# Reshaping a minibinder against the chaperone FliS

The starting design is a helical minibinder of 93 residues, set against the flagellar secretion chaperone FliS from Marinagarivorans.

Target sequence: MAVAQTKAALVMQEQAEQLTSHQVISLLMDGAIERASGLIMAIHAGNDENRDILNAKLKAIINGLRQSLDFELGGAVAQNLASLYEYMIERLTVTEADQEQLLEAVTESRRLISEVKSGWDNMDLRVPDLAQGA

Starting binder sequence: SEEEEEEEEEEFDEEFDELAEDSGATNAPARRALYRLRKMWKNAKDDPETRRQLRGIFSGAAENFFGNEDFLERILEMLGDEDAALLYRLLRQ

Here is the predicted structure of the unmutated complex.
Amino acid sequence: MAVAQTKAALVMQEQAEQLTSHQVISLLMDGAIERASGLIMAIHAGNDENRDILNAKLKAIINGLRQSLDFELGGAVAQNLASLYEYMIERLTVTEADQEQLLEAVTESRRLISEVKSGWDNMDLRVPDLAQGA
Amino acid sequence: SEEEEEEEEEEFDEEFDELAEDSGATNAPARRALYRLRKMWKNAKDDPETRRQLRGIFSGAAENFFGNEDFLERILEMLGDEDAALLYRLLRQ
């Protein structure tokens, strides 16, 4: 009983640590999606000040996701995600002076981030790989 | 190899037609990005190496988030109050 509780506690602790990292990334993606949606609304409303603030915040969150990539552990997958994040940041930057093009860029970025988040959340990456956790 | 890269580009072109209907995106780079993203998640279901890479892709970077106070502070400032409070609670456990 005590040994079984100790093993269960260790598995739950590892899951909590993995869950925390997974939740942080999911939360950042939620934040980015929320900023992208707000940016679209600011463009439609003609609110230039809020538009510029939200575009800057969106790019910063995407860059934070990009800087969080571990290329040694993530390998080719990390390189693919880095390319996606770099594409989004570049599009949002080069279009920021043209409201119609910015609307297209942010709509693209929101779709791309939503796809990343959907896969991230559905992969259940919070379950430890016991072969690697040992 | 150049031959493997050429085959991958042809595979991308074939799958663009499938993705164009879902995405609504008209830009080829965005369609390519969606293709790569969906391929990555699809491969994770059947490829243990891809799953291992995905599990490692951010878990080793937790120290970069939590050990870099300037980066963390910028992210907290950029999130809305609700998201920042959640992130702060997660970081303090």

The binder's second helix lays Ala30, Leu34 and Leu37 along the target's Tyr87, Leu112 and Leu84, and its Arg38 forms a salt bridge with the target's Glu115. From the third helix, Ile57 and Phe58 settle among the target's Leu69, Leu81 and Trp120. The fourth and fifth helices reach the target's Val24, Leu27 and Leu28.

All structures and binding outcomes here are computed predictions, not measurements. Each step makes one substitution in the binder and is compared with the working design, the best version so far.

## What does methionine 78 to alanine do?

The modelled interface improves greatly. Met78, in the fourth helix, only grazes the target's Arg35. Ala78 hydrogen bonds to that arginine through its backbone and rests against the target's Lys57 and Ile61, while the binder's Leu79 also reaches Ile61. Removing a long side chain probably lets the helix settle closer. Ala78 joins the working design.

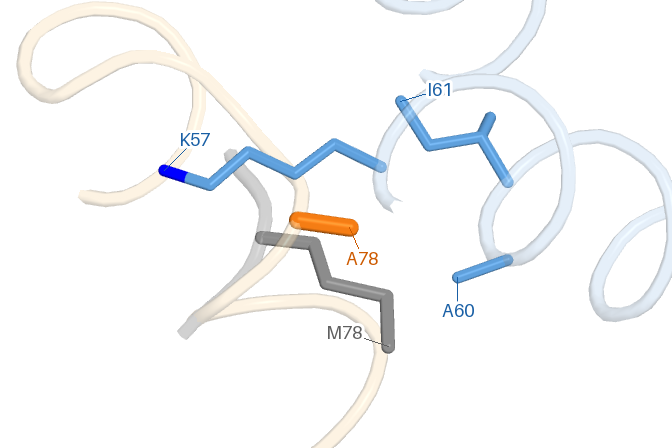
Methionine 78 to alanine, with the old side chain in gray, the new one in orange and the target's Lys57, Ala60 and Ile61 in blue. Each close-up shows one of several predicted models, with close polar atoms joined by dashes; the text goes by what most predictions agree on, which may be fewer bonds.

## How does arginine 51 to tyrosine fare?

The variant performs about the same in silico. This third-helix position trades a salt bridge with the target's Asp129 for a hydrogen bond to the backbone of its Asp124. Either the exchange is even or neither interaction matters much. Arg51 stays.

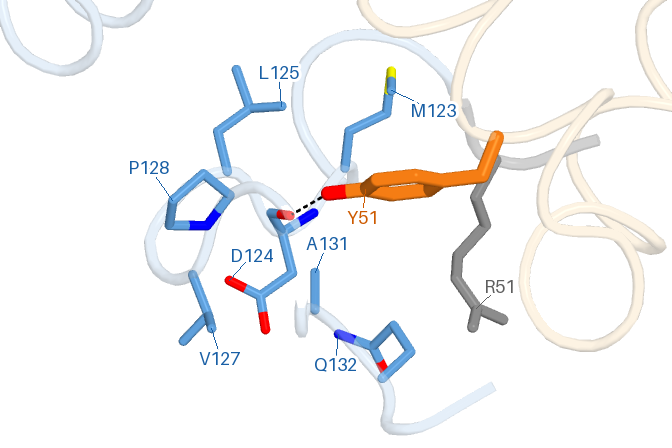
Arginine 51 to tyrosine, near target residues Asp124, Leu125 and Pro128.

## What follows from tryptophan 41 to serine?

This substitution is predicted to destabilize the complex. The ring of Trp41, in the second helix, covers the target's Val116 and Gly119, whereas serine hardly reaches Gly119 and Met123. Glycine leaves an open patch on a helix, which a broad ring probably fills better than a small polar group. Trp41 is retained.

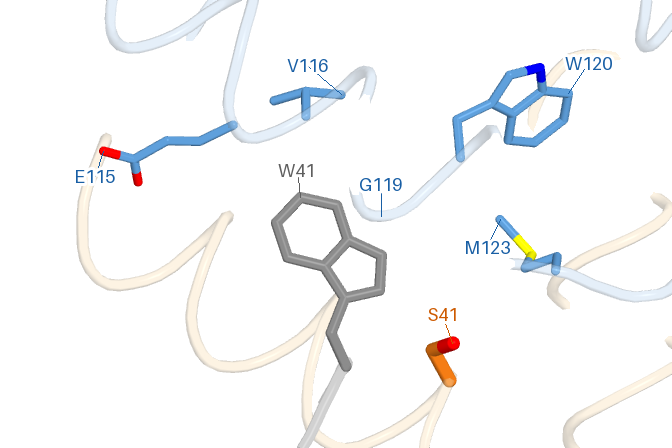
Tryptophan 41 to serine, beside the target's Val116, Gly119 and Met123.

## What happens with isoleucine 57 to tryptophan?

The modelled interface deteriorates sharply. Ile57 touches the target's Gly74, Val77, Leu81 and Trp120. Tryptophan keeps the backbone hydrogen bond to the target's Asp70 and extends to Ile25 and Leu69, but the binder's Phe58 loses its contacts with Leu69 and Leu81. The larger ring seems to compete with its neighbor for space, and it is not adopted.

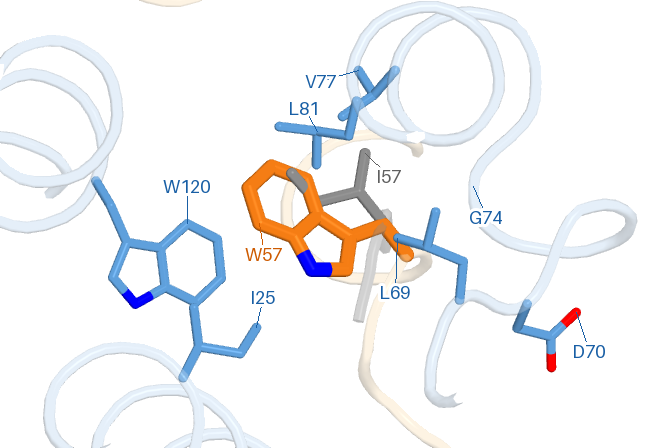
Isoleucine 57 to tryptophan, among the target's Ile25, Leu69, Val77, Leu81 and Trp120.

## Where does leucine 54 to phenylalanine lead?

It outperforms the working design in silico. Both side chains lie against the target's Val77 and Met123, but the aromatic ring may cover this nonpolar surface more fully. In the adjacent second helix, the binder's Leu34, Leu37 and Met40 gain contacts with the target's Leu84, Val77 and Ala76, respectively. Phe54 is carried forward with Ala78.

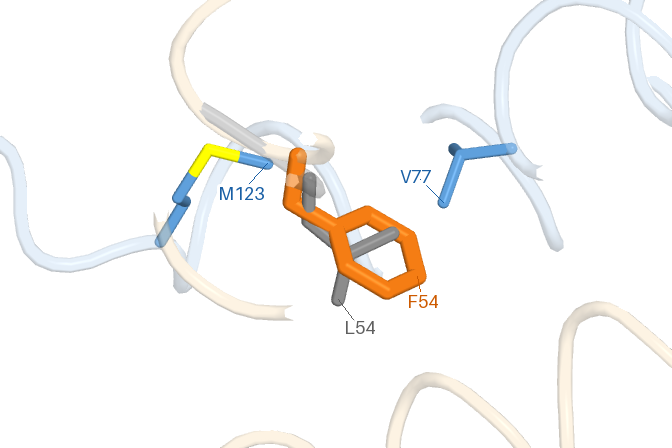
Leucine 54 to phenylalanine, against the target's Val77 and Met123.

## What is the effect of leucine 86 to arginine?

The predicted stability of the complex is essentially unchanged. Leucine and arginine both lean on the target's Leu27 from the fifth helix. Arginine's hydrocarbon stem can plausibly stand in for leucine while its charge faces water. With nothing gained overall, Leu86 remains.

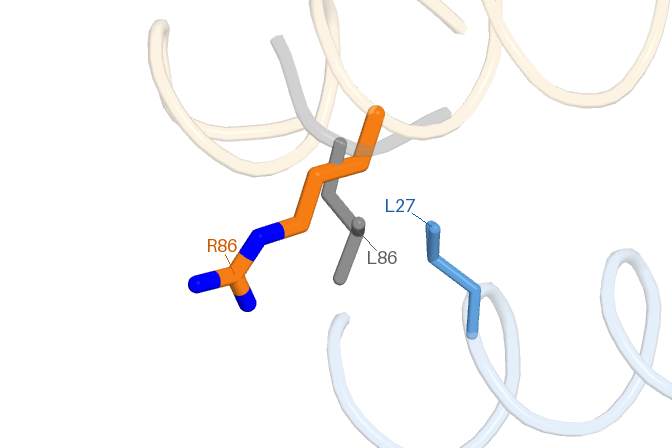
Leucine 86 to arginine, next to the target's Leu27.

## What comes of arginine 55 to phenylalanine?

The variant underperforms in silico. Phenylalanine preserves arginine's contact with the target's Leu125 and adds Gln18. However, the binder's Ile57 loses its backbone hydrogen bond to the target's Asp70, and Phe58 leaves the target's Ser68 and Leu69. The rigid ring may shift the third helix away from this stretch, and Arg55 is kept.

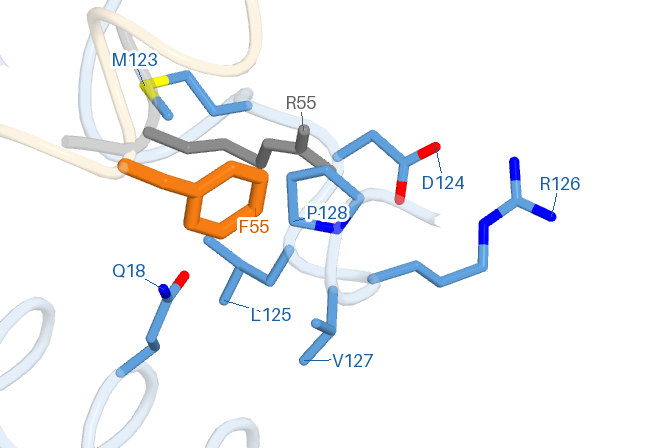
Arginine 55 to phenylalanine, near the target's Gln18 and Leu125.

## How does the complex respond to isoleucine 75 to phenylalanine?

It is predicted to be strongly destabilized. Ile75, in the fourth helix, rests on the target's Leu28, and phenylalanine reaches further to touch Ile61 and Gly64 as well. The added contacts do not explain the decline, though the ring may be too bulky for a closely seated helix. The working design keeps Ile75.

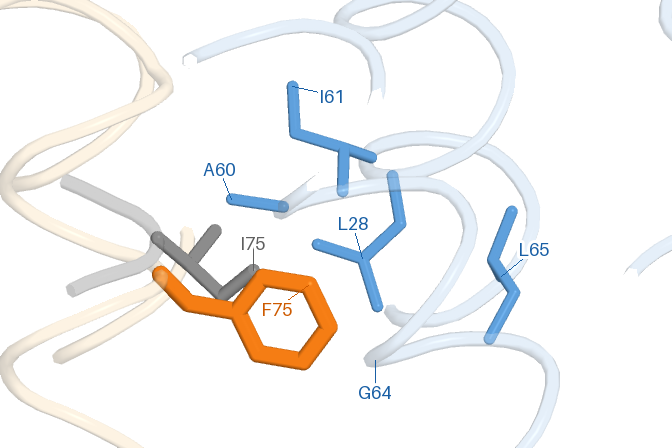
Isoleucine 75 to phenylalanine, facing the target's Leu28, Ile61 and Gly64.

## What does leucine 79 to isoleucine change?

The modelled interface deteriorates greatly. In the loop after the fourth helix, either residue touches the target's Ile61 and makes a backbone hydrogen bond to its Arg35, so the direct contacts offer no explanation. Isoleucine branches nearer the backbone, which could strain the loop or disturb the binder's Ile75, now parted from the target's Leu28. Leu79 stays.

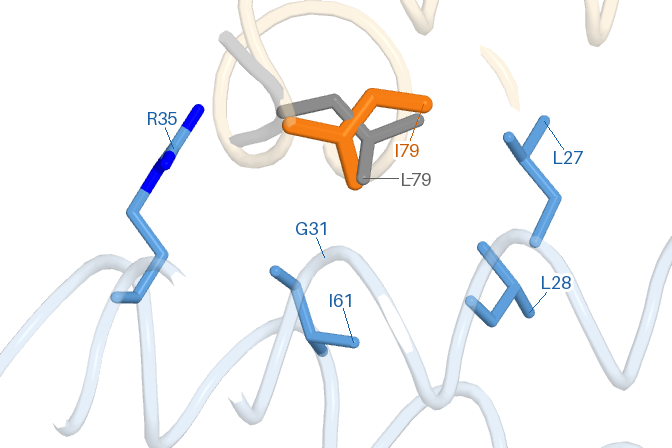
Leucine 79 to isoleucine, with the target's Leu28, Arg35 and Ile61.

## How does isoleucine 57 to asparagine turn out?

It underperforms the working design in silico. Asparagine hydrogen bonds to the backbone of the target's Asp70 and still touches Ala78 on the target, but gives up Gly74, Val77 and Trp120. A likely cost is moving a polar amide out of water into a largely nonpolar pocket. The substitution is dropped.

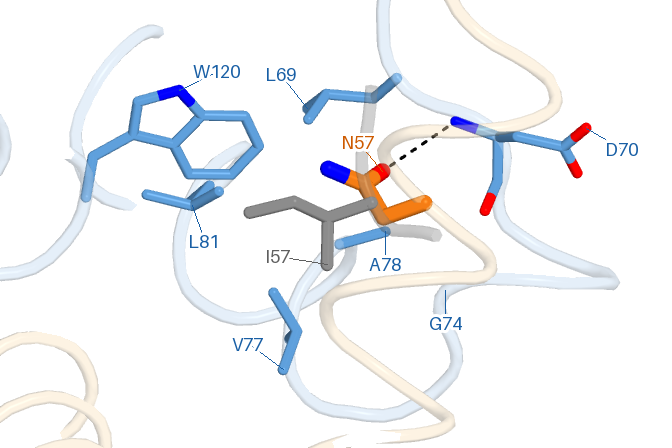
Isoleucine 57 to asparagine, among the target's Asp70, Val77, Ala78 and Trp120.

## What results from alanine 62 to tryptophan?

The modelled interface deteriorates. Ala62, in the third helix, just brushes the target's Ser21, while tryptophan lies against the target's Thr20. The contacts leave the result unexplained, although a small polar residue may offer little to so large a ring. Ala62 remains.

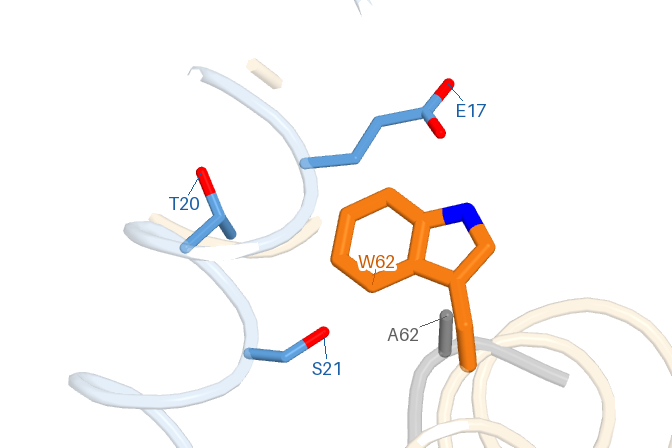
Alanine 62 to tryptophan, near the target's Glu17, Thr20 and Ser21.

## What happens with glycine 56 to glutamate?

The change is predicted to destabilize the complex. Gly56 sits at the fringe of the target loop bearing Asp70, Leu73 and Gly74. Glutamate meets Leu73, but the binder's Ser59 loses touch with Asp70. An acidic side chain may be a poor match for a loop that is already negatively charged, and glycine is retained.

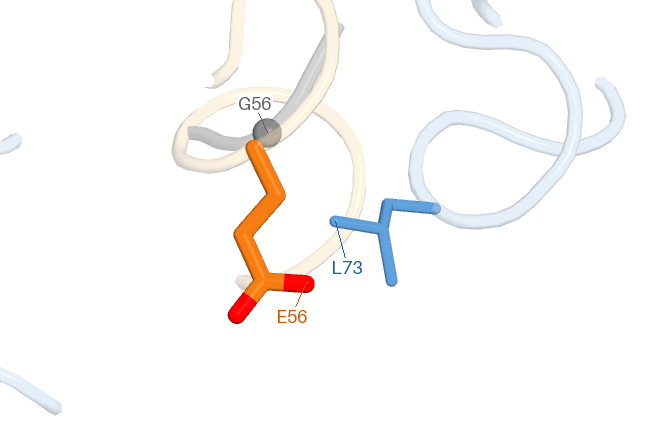
Glycine 56 to glutamate, beside the target's Leu73.

## What is the effect of alanine 61 to glycine?

The variant underperforms by a wide margin in silico. The methyl group of Ala61 rests on the target's Ile25. Glycine loses this contact, though its backbone hydrogen bonds to that of the target's Ser68. It probably both leaves a gap and makes the third helix more flexible. Ala61 is kept.

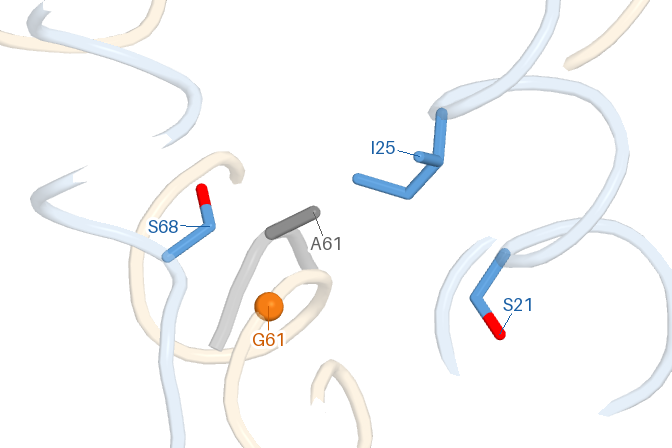
Alanine 61 to glycine, with the target's Ser21, Ile25 and Ser68.

## How does serine 59 to glutamine fare?

The modelled interface deteriorates. Ser59 fits against the target's Asp70, whereas glutamine only skims the target's Ser21 and Leu73. The binder's Ile57 also loses its backbone hydrogen bond to Asp70, and Phe58 separates from the target's Ser68. A short side chain seems to suit this close approach, and Ser59 stays.

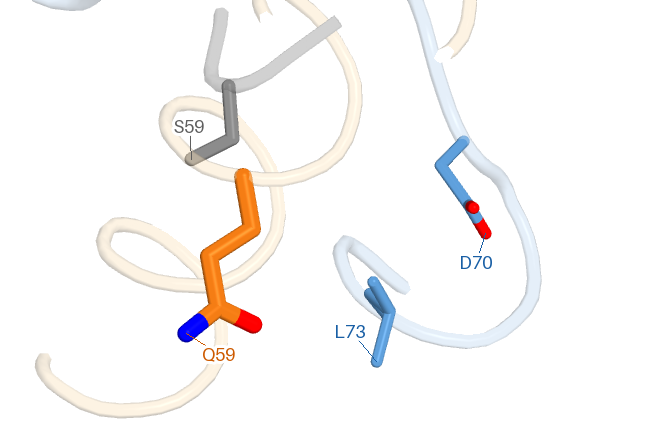
Serine 59 to glutamine, near the target's Asp70 and Leu73.

## Where does isoleucine 57 to tyrosine lead?

It is predicted to destabilize the complex severely. Tyrosine reaches the target's Leu69 and Leu81 while retaining Val77 and Trp120, but the backbone hydrogen bond to Asp70 disappears. The binder's Phe58 also loses the target's Ser68 and Leu69. As with tryptophan, an aromatic ring here appears to displace its neighbor, and it is set aside.

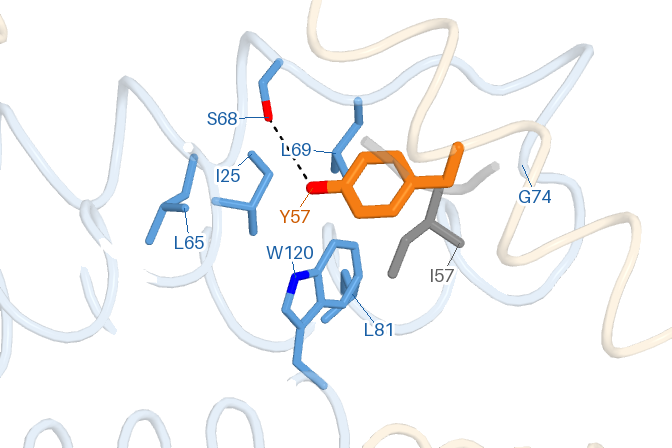
Isoleucine 57 to tyrosine, among the target's Ser68, Leu69, Leu81 and Trp120.

## What comes of isoleucine 57 to alanine?

The variant roughly matches the working design in silico. Alanine gives up isoleucine's contacts with the target's Gly74, Val77, Ala78 and Trp120, yet preserves the backbone hydrogen bond to Asp70. This suggests that filling the pocket matters less than keeping bulky or polar groups out of it. Ile57 remains in place.

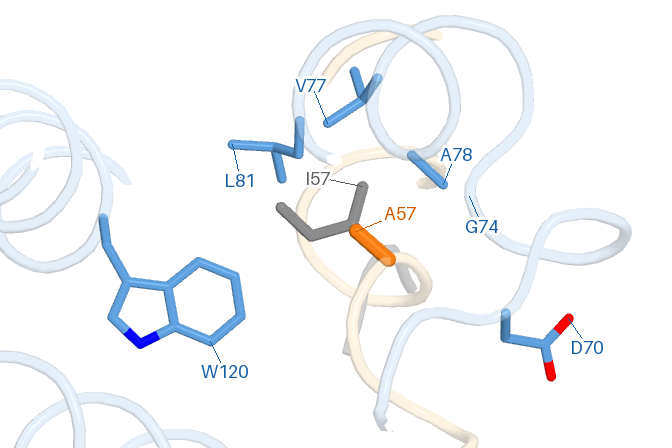
Isoleucine 57 to alanine, with the target's Asp70, Val77, Ala78 and Trp120.

## What does aspartate 83 to threonine do?

The modelled interface holds about steady. Asp83, in the fifth helix, touches the target's Leu27 and lies near the like-charged Glu34. Threonine keeps the Leu27 contact and hydrogen bonds to Glu34. The repulsion may be weak to begin with, or its relief may be offset as the binder's Ile75 leaves the target's Leu28. Asp83 is retained.

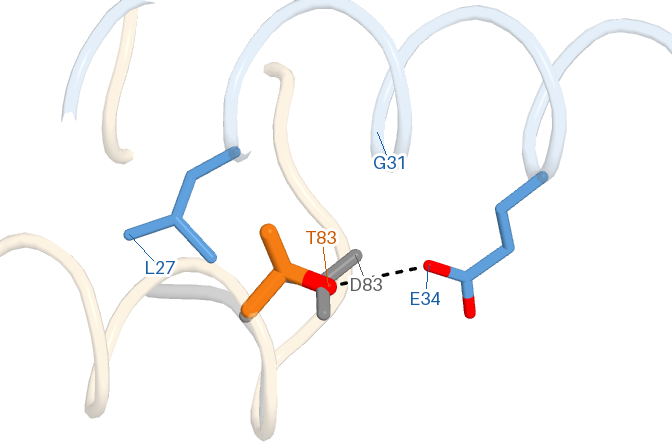
Aspartate 83 to threonine, beside the target's Leu27, Gly31 and Glu34.

## What follows from leucine 90 to threonine?

The complex is predicted to be much less stable. Leu90, in the fifth helix, lies against the target's Gln23 and Val24, while the shorter, more polar threonine scarcely reaches Val24. The binder's Ala61 also loses the target's Ile25, suggesting that leucine helps seat the binder across this patch. Leu90 stays.

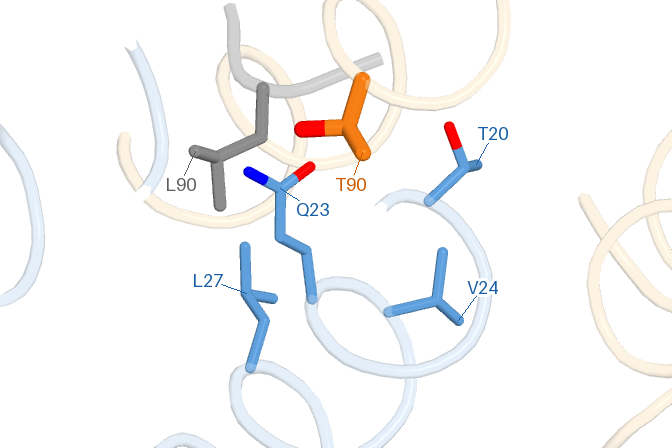
Leucine 90 to threonine, facing the target's Gln23, Val24 and Leu27.

## How does leucine 90 to phenylalanine turn out?

It underperforms heavily in silico. The ring keeps the target's Val24 but exchanges Gln23 for Leu19, Thr20 and Ser21. The pose shifts, and the binder's Phe58, Ser59 and Ala61 lose the target's Leu81, Asp70 and Ile25, respectively. Taken with threonine, this suggests that the site needs leucine's size and shape as well as its nonpolar character. Leucine is kept.

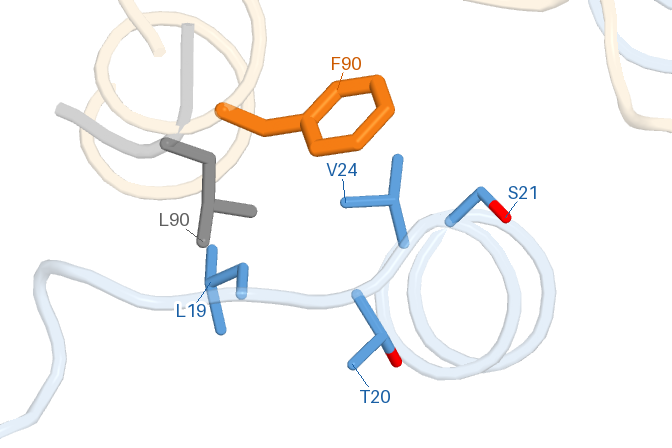
Leucine 90 to phenylalanine, with the old binder laid onto the new pose, beside the target's Leu19, Thr20, Ser21 and Val24.

## Which design comes out best?

The best design combines methionine 78 to alanine with leucine 54 to phenylalanine. It far outperforms the starting design in silico, and its interface is predicted with confidence.

Final binder sequence: SEEEEEEEEEEFDEEFDELAEDSGATNAPARRALYRLRKMWKNAKDDPETRRQFRGIFSGAAENFFGNEDFLERILEALGDEDAALLYRLLRQ

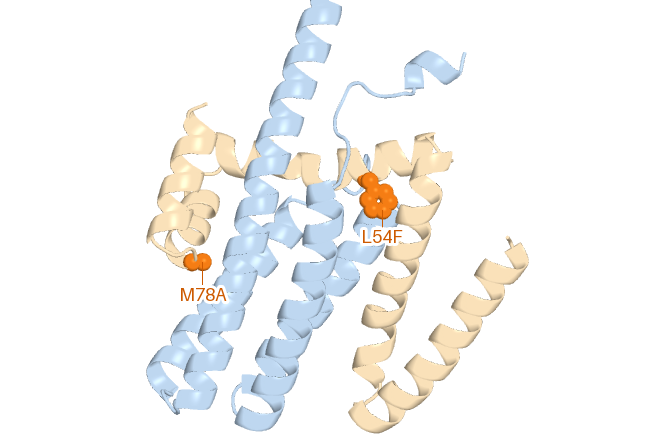
The whole final complex, with the target in pale blue, the binder in pale orange and the changed side chains, Phe54 and Ala78, as orange spheres.

## What does FliS want from a binder?

The predictions favor aromatic side chains in particular places. The binder's Phe58 occupies a nonpolar pocket lined by the target's Ile25, Leu69, Leu81 and Trp120. Its Phe54 covers the target's Val77 and Met123, and its Trp41 lies over Gly119.

Around these, the models favor a close fit. Binder position 57 suits isoleucine or alanine, with its backbone bonded to the target's Asp70. Small residues do best at 56, 59, 61 and 62, although 61 needs its methyl group. Alanine at 78 and leucine at 79 bring the backbone to the target's Arg35, while Ile75 and Leu90 supply medium-sized aliphatic groups for the target's Leu28 and Val24. Positions 51, 83 and 86 tolerate the changes in charge that were tried.

The predictions argue against aromatic rings at binder positions 55, 57, 62, 75 and 90, an amide at 57, small polar residues at 41 and 90, and isoleucine at 79. In these models, an extra contact is seldom worth disturbing the way the neighboring residues sit.